Designing a minibinder against a Sphingomonas DUF3168 protein

The target is a DUF3168 domain-containing protein from Sphingomonas.

Target sequence: MTIDLISAASDGVFALLDAAIDPAIAEVATNPRQIEPTDTAERRFVLLGDIDSESLGGKDEQLERITVQIVVVYRGRQRSELHALMHLAREALEGARPAIAGVDFGSIDFAGASSSPPARDGVTHAGILEFEVTAEPA

Starting binder sequence: SYERTRESIQRLIQILALFAPGDKEMMRFYLKYFARVIRKFGDVEEMREMAEATPGLSEESIDAFIEFAKKQ

A model of the two together, with the target as the first chain:
């Protein structure tokens, strides 16, 4: 029987981020809200990016390595806020085990992070983090 | 599956819409992290249609996205 481990990882990672990151600090979402060009409000997003899977199992075994990207966007005056938010996302996930019924996850490993150069608008700052986790049916 | 890959493309497009129109350097930063899913999806014309349907993307940004996608 084949279980949808990517969907389980998506749900599990979202739940970990949502639990760890206060809505007053940042919006945790799968899809960003539109921001009007005239919007001067400070904005903080922690978004699910792409999720990918690689089979590690043999012929009769479902074991997958799942790679999860987390996209972080900060709009505001101080670029250090981007890096603080990226660290918060890393703290929420690194070492955690997603909890989804029917799935046995390993601990989430941090694979790397990058931040973009400043945007042309002078206020948008963006970064990406990558994580890996193994998953199999429980 | 086609549906999951399409969802990932849509998510990328929505992220690109957060950036100032025509900020090609910012766009290329994220496009390279999504290059695998772009190549897997493959249908450049459908990606253009999806991008054109997304509020907030300028034609300049759409052209830059599609130019990148054609190289994958």
């Amino acid at each position: 029987m084949t279980i949808d481990l990517i969907s389980a990882a998506s749900d599990g990672v979202f739940a970990l981020l949502d639990a760890a990151i206060d809505p007053a600090i940042a919006e945790v979402a799968t899809n960003p809200r539109q921001i009007e060009p005239t919007d001067t409000a400070e904005r903080r997003f922690v978004l699910l990016g792409d999720i990918d899977s690689e089979s590690l199992g043999g012929k009769d075994e479902q074991l997958e390595r799942i790679t999860v990207q987390i996209v972080v966007v900060y709009r505001g005056r101080q670029r250090s806020e981007l890096h603080a938010l990226m660290h918060l996302a890393r703290e929420a996930l690194e070492g955690a085990r997603p909890a989804i019924a029917g799935v046995d996850f390993g601990s989430i490993d941090f694979a790397g992070a990058s931040s973009s150069p400043p945007a042309r608008d002078g206020v948008t700052h963006a970064g990406i983090l990558e994580f890996e986790v193994t998953a199999e049916p429980a | 599956s086609y549906e999951r890959t399409r969802e990932s493309i849509q998510r990328l497009i929505q992220i690109l819409a957060l950036f100032a129109p025509g900020d090609k350097e910012m766009m290329r930063f994220y496009l390279k992290y999504f290059a695998r899913v772009i190549r897997k999806f493959g249908d450049v014309e459908e990606m253009r249609e999806m991008a054109e349907a997304t509020p907030g993307l300028s034609e300049e940004s759409i052209d830059a996205f599609i130019e990148f996608a054609k190289k994958q």

All structures and outcomes here are computed predictions, and none has been tested by experiment.

1. The binder changes A17F, F29I and Y33F together are far inferior to the starting design by the score. Originally, binder F29 rests on target S114, S115, S116, G127 and I128, binder Y33 hydrogen-bonds to target S114, and binder A17 has no stable contact. The variant cannot be placed reliably on the target, and no single change can be blamed. The start remains the baseline, the best design so far.

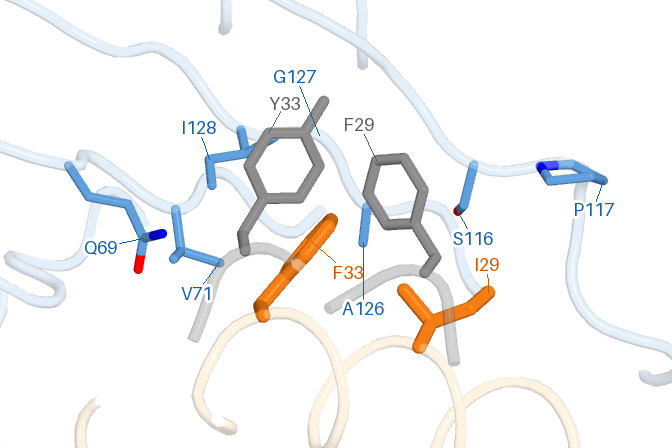
F29I and Y33F near target Q69, S116 and I128, with old side chains gray, new ones orange and target residues blue. Dashes in these pictures mark polar contacts in a single prediction; the text counts only contacts that most of the models share.

2. Y33V is predicted to be deleterious. Valine keeps the backbone hydrogen bond to target Q69 and the packing against I128, but gives up tyrosine's hydrogen bond to target S114 and its contact with E130. Other contacts shift too, so the cause is uncertain.

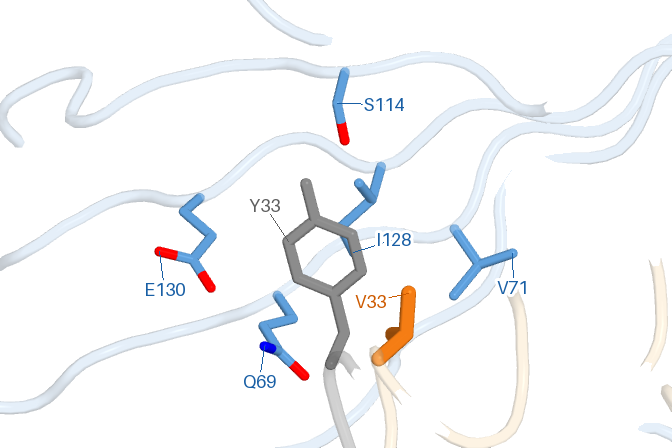
Y33V with target Q69, S114, I128 and E130.

3. R4H is far superior by the score and enters the baseline. In the binder's first helix, arginine forms a salt bridge with target D4, whereas histidine hydrogen-bonds to that aspartate and also packs against target I6. Binder S8 gains packing against target D50, and binder K40 a salt bridge to target D52. The compact ring may let the binder seat more closely.

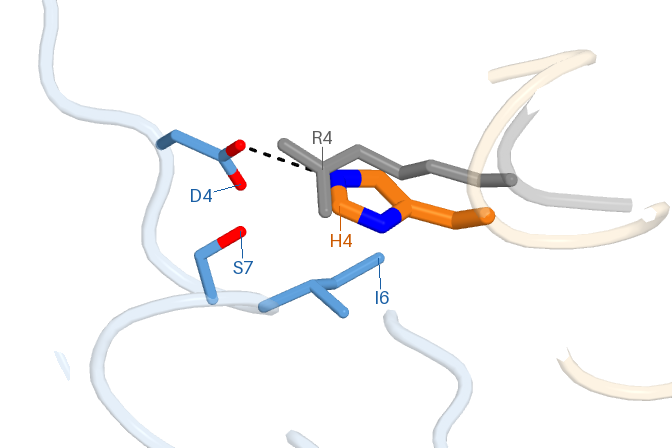
R4H beside target D4, I6 and S7.

4. E25H, in the second helix, is predicted to be neutral and is not kept. Glutamate only grazes target P117 and histidine has no lasting contact, so little appears to be at stake.

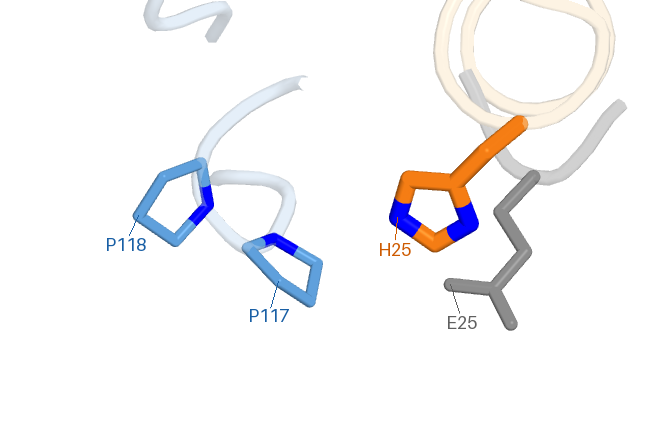
E25H near target P117 and P118.

5. D23M is inferior to the baseline by the score. This loop aspartate lies against target R120 and hydrogen-bonds to its backbone. Methionine instead touches target A119, D121 and T124, which suggests that packing does not make up for the polar link.

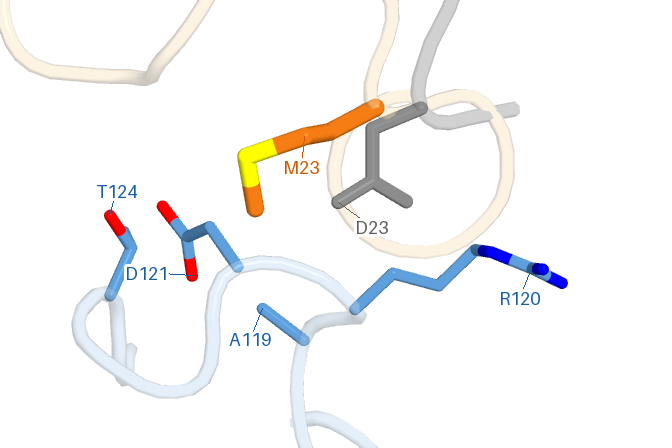
D23M with target A119, R120, D121 and T124.

6. Y33N is predicted to be beneficial and is carried forward. Asparagine retains the backbone bond to target Q69 and the contact with I128 while losing target S114 and E130, and binder F29 gains contact with target A126. Valine keeps the same partners in round 2, so these do not explain the difference. A small polar side chain may simply suit the site.

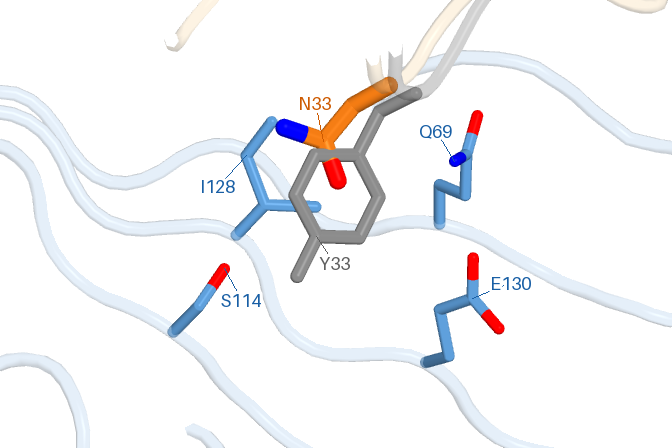
Y33N with target Q69, S114, I128 and E130.

7. The combination of T5I, S8N and I15L, all in the first helix, is inferior by the score. Binder position 5 has no stable contact in either form. N8 keeps serine's interactions with target D50 and adds a hydrogen bond to the backbone of target I51, while L15 holds target P32 and V71 but loses L47. Added hydrogen bonds do not guarantee an improvement.

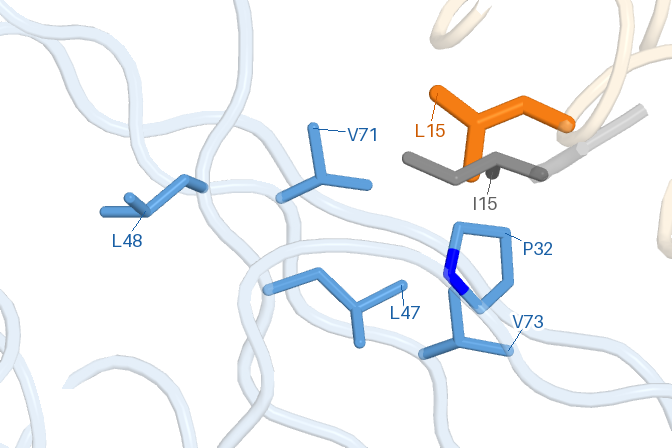
I15L among target P32, L47 and V71.

8. R11W is predicted to be strongly deleterious. Binder R11 packs against target L48 and hydrogen-bonds to the backbone of G49. Tryptophan touches more of the target, including P32, L47 and V71, but binder I15 loses target V71 and binder F34 loses target G49. The bulky ring may be displacing its neighbors.

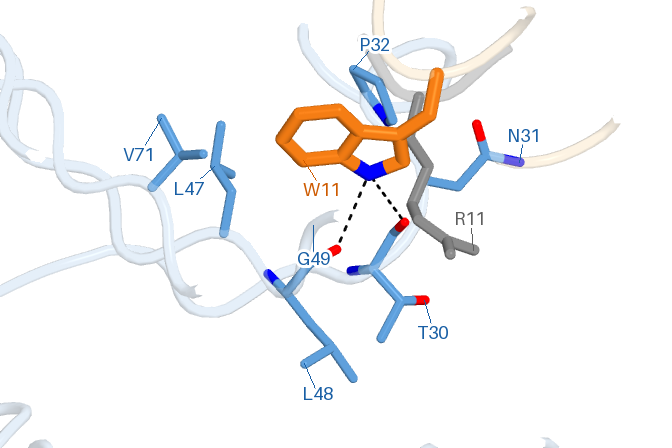
R11W with target T30, P32, L47, L48, G49 and V71.

9. V37R is inferior by the score. Valine, in the second helix, rests against target D50. Arginine forms salt bridges with target D50 and D52, but binder K40 loses its own bridge to D52 and binder F34 leaves target G49. The new charge may compete for a partner that is already engaged.

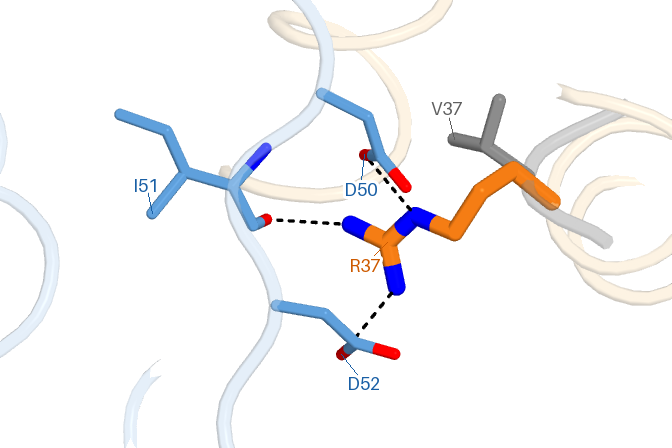
V37R beside target D50, I51 and D52.

10. Together, H4Y, S8H and D23M are predicted to be strongly deleterious. The replaced residues hydrogen-bond to target D4, D50 and R120 respectively, and the variant has no dependable modelled arrangement. D23M is unfavorable alone in round 5, but the share of the other changes is unknown.

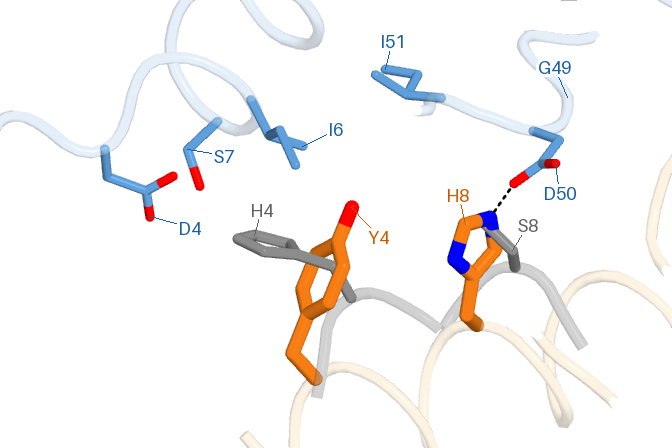
S8H and H4Y near target D4, I6 and D50.

11. R11E is far inferior by the score. Glutamate only brushes target T30, N31 and G49, giving up arginine's backbone hydrogen bond and its packing against target L48. A carboxylate cannot donate a hydrogen bond to a backbone carbonyl, and its charge may be unwelcome near target D50.

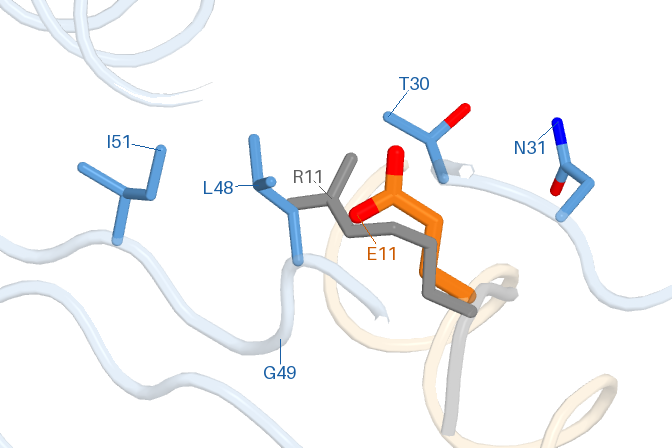
R11E with target T30, N31, L48 and G49.

12. Pairing D23W with V37N is predicted to be strongly deleterious. Tryptophan abandons target R120 and finds no stable partner, while asparagine replaces valine's packing against target D50 with a hydrogen bond. Loss of the loop contact is a plausible cause, though this round does not isolate it.

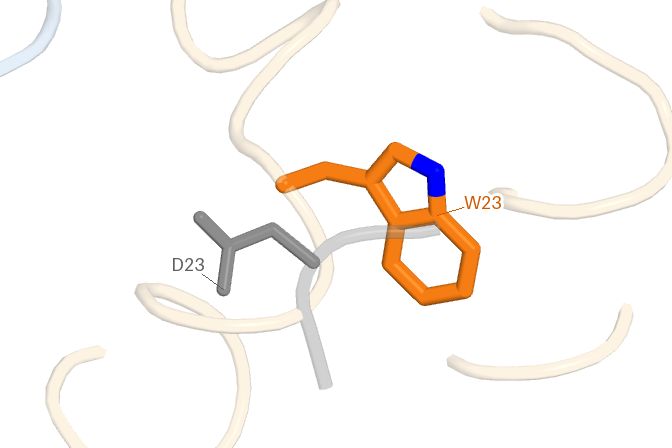
D23W, with the old binder overlaid on the new pose and no target residue near enough to draw.

13. R11N with L18F is inferior by the score. Asparagine, probably too short, loses the bond to the backbone of target G49. Binder L18 contacts target P32, I35, F45, V73 and R75, whereas phenylalanine meets only target R33. Either loss could matter.

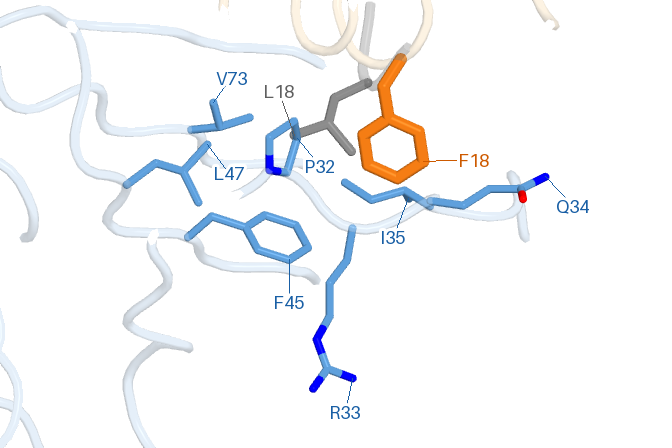
L18F with target P32, R33, I35, F45 and V73.

14. Q14L and I15L together are superior by the score, and both join the baseline. L14 touches target N31 as well as the P32 that glutamine contacts, and L15 keeps target P32 and V71 while losing L47. Binder H4 and F19 gain packing against target D4 and R75 respectively. Nonpolar surface may suit the target proline, but neither change is tested alone.

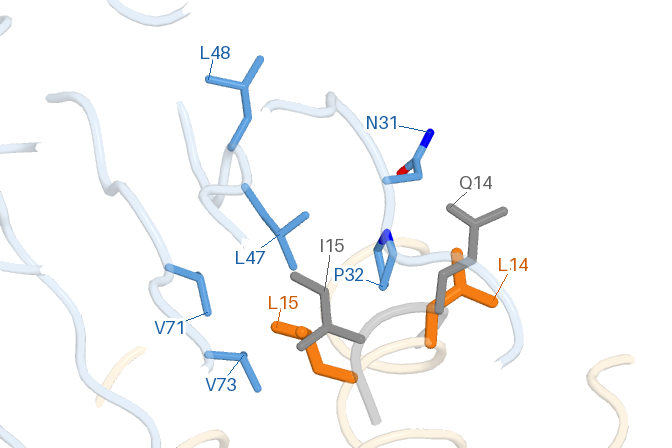
I15L and Q14L near target N31, P32, L47 and V71.

15. V37M is predicted to be strongly deleterious. Methionine extends valine's contact with target D50 to D52, while binder H4 loses its packing against target D4. These modest shifts do not account for so large an effect, although arginine's result also suggests that long side chains fit poorly here.

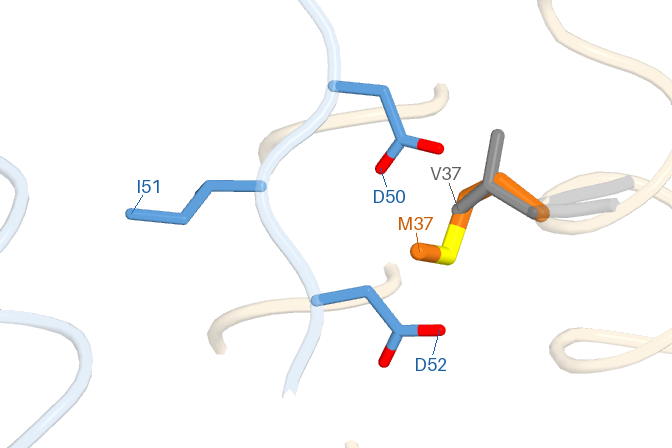
V37M beside target D50, I51 and D52.

16. I9V is about level with the baseline by the score and is not adopted. Neither side chain at this first-helix position makes a stable target contact, and the binder seems to tolerate the smaller one.

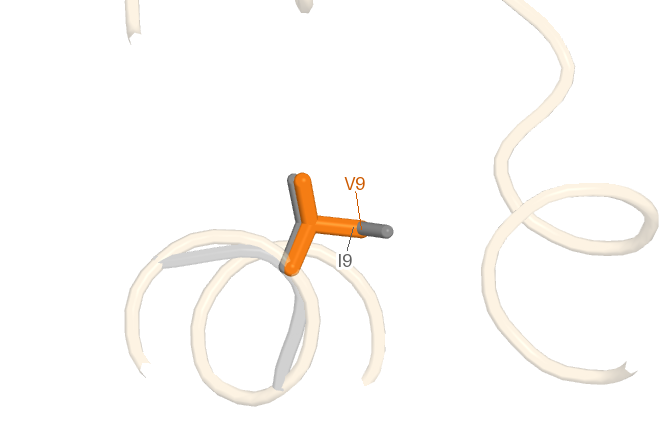
I9V, with no target residue near enough to draw.

17. L18T, A20G and V37P are jointly predicted to be beneficial, and all are kept. T18 retains target Q34 but loses P32. In the loop, G20 lightly touches target D121 and T124, where alanine has no stable contact, and P37 rests on target D50 as valine does. Binder D23 also trades packing against target R120 for a salt bridge. Glycine may let the loop adjust, but the credit belongs to the set.

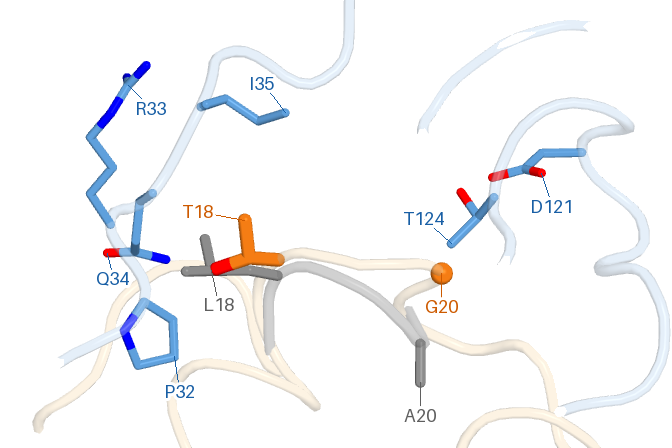
L18T and A20G with target P32, Q34, D121 and T124.

18. F29E is far inferior by the score. The phenylalanine ring, on the second helix, covers target S114 to S116 and A126 to I128, and with glutamate no reliable complex is predicted. Replacing a broad nonpolar face with a charge that is costly to bury probably removes an anchor.

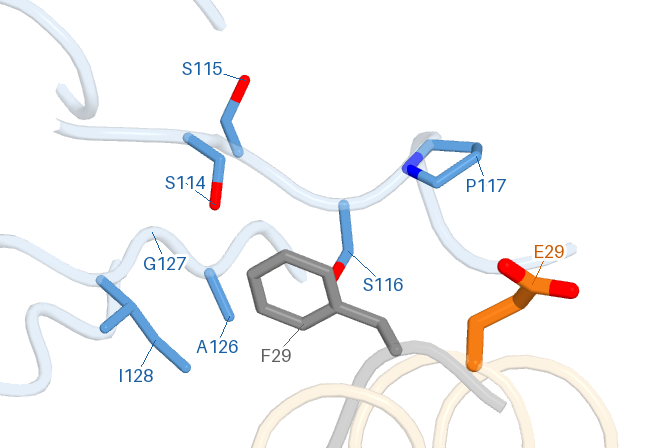
F29E against target S114, S115, S116, A126, G127 and I128.

19. L15V, M26R and F34Y in combination are predicted to be strongly deleterious. V15 loses target V71 and only skims P32. R26 gives up methionine's contact with target S116, but gains a salt bridge to target D121 and a hydrogen bond to T124. Y34 lies on target D50 instead of G49 and V71. Lost nonpolar packing may outweigh the polar gains, though the effects cannot be separated.

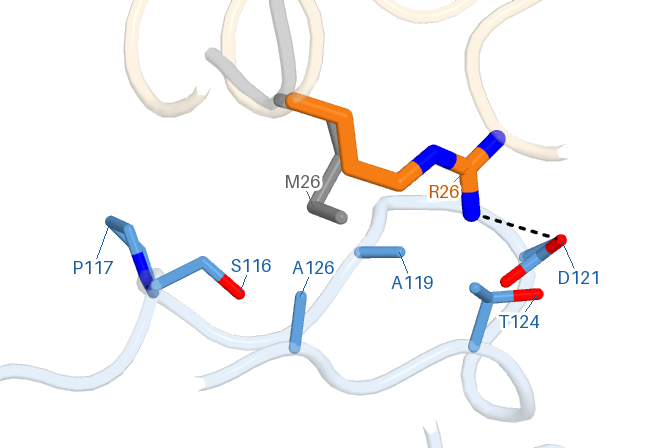
M26R with target S116, A119, D121 and T124.

The best design overall is the baseline from round 17, which is far superior to the start by the score and has a confidently predicted interface. It carries R4H, Q14L, I15L, L18T, A20G, Y33N and V37P.

Final binder sequence: SYEHTRESIQRLILLLATFGPGDKEMMRFYLKNFARPIRKFGDVEEMREMAEATPGLSEESIDAFIEFAKKQ

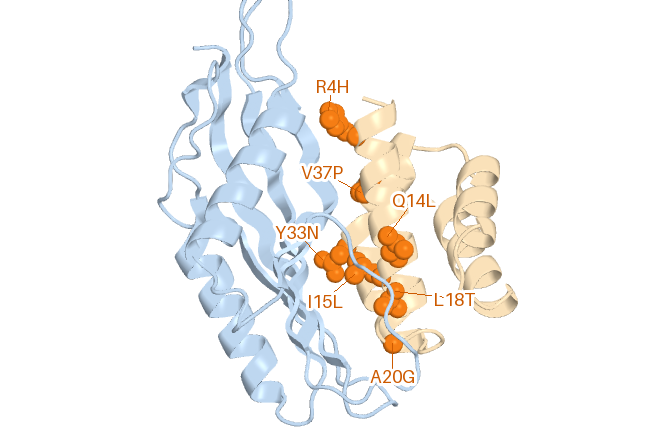
The whole final complex, with the target pale blue, the binder pale orange and side chains that differ from the start as orange spheres.

On the binder's first helix, the predictions favor histidine at position 4, against target D4 and I6, and arginine at 11, reaching the backbone of target G49. They also favor leucines at 14 and 15, as a pair, around target P32. Binder S8 hydrogen-bonds to target D50, and binder F19 covers target F45, V73 and R75, though neither is tested alone. In the loop, aspartate is preferred at 23, next to target R120.

On the second helix, the predictions favor phenylalanine at 29 across the target's strands and asparagine at 33 beside target Q69 and I128. Position 37 does best with a compact residue against target D50, either valine or, alongside binder T18 and G20, proline. Binder M26 and F34 supply nonpolar packing whose value is supported only by a combined change. The predictions argue against acidic residues at binder positions 11 and 29, a bulky ring at 11, large nonpolar residues at 23 and long side chains at 37, even where these add contacts.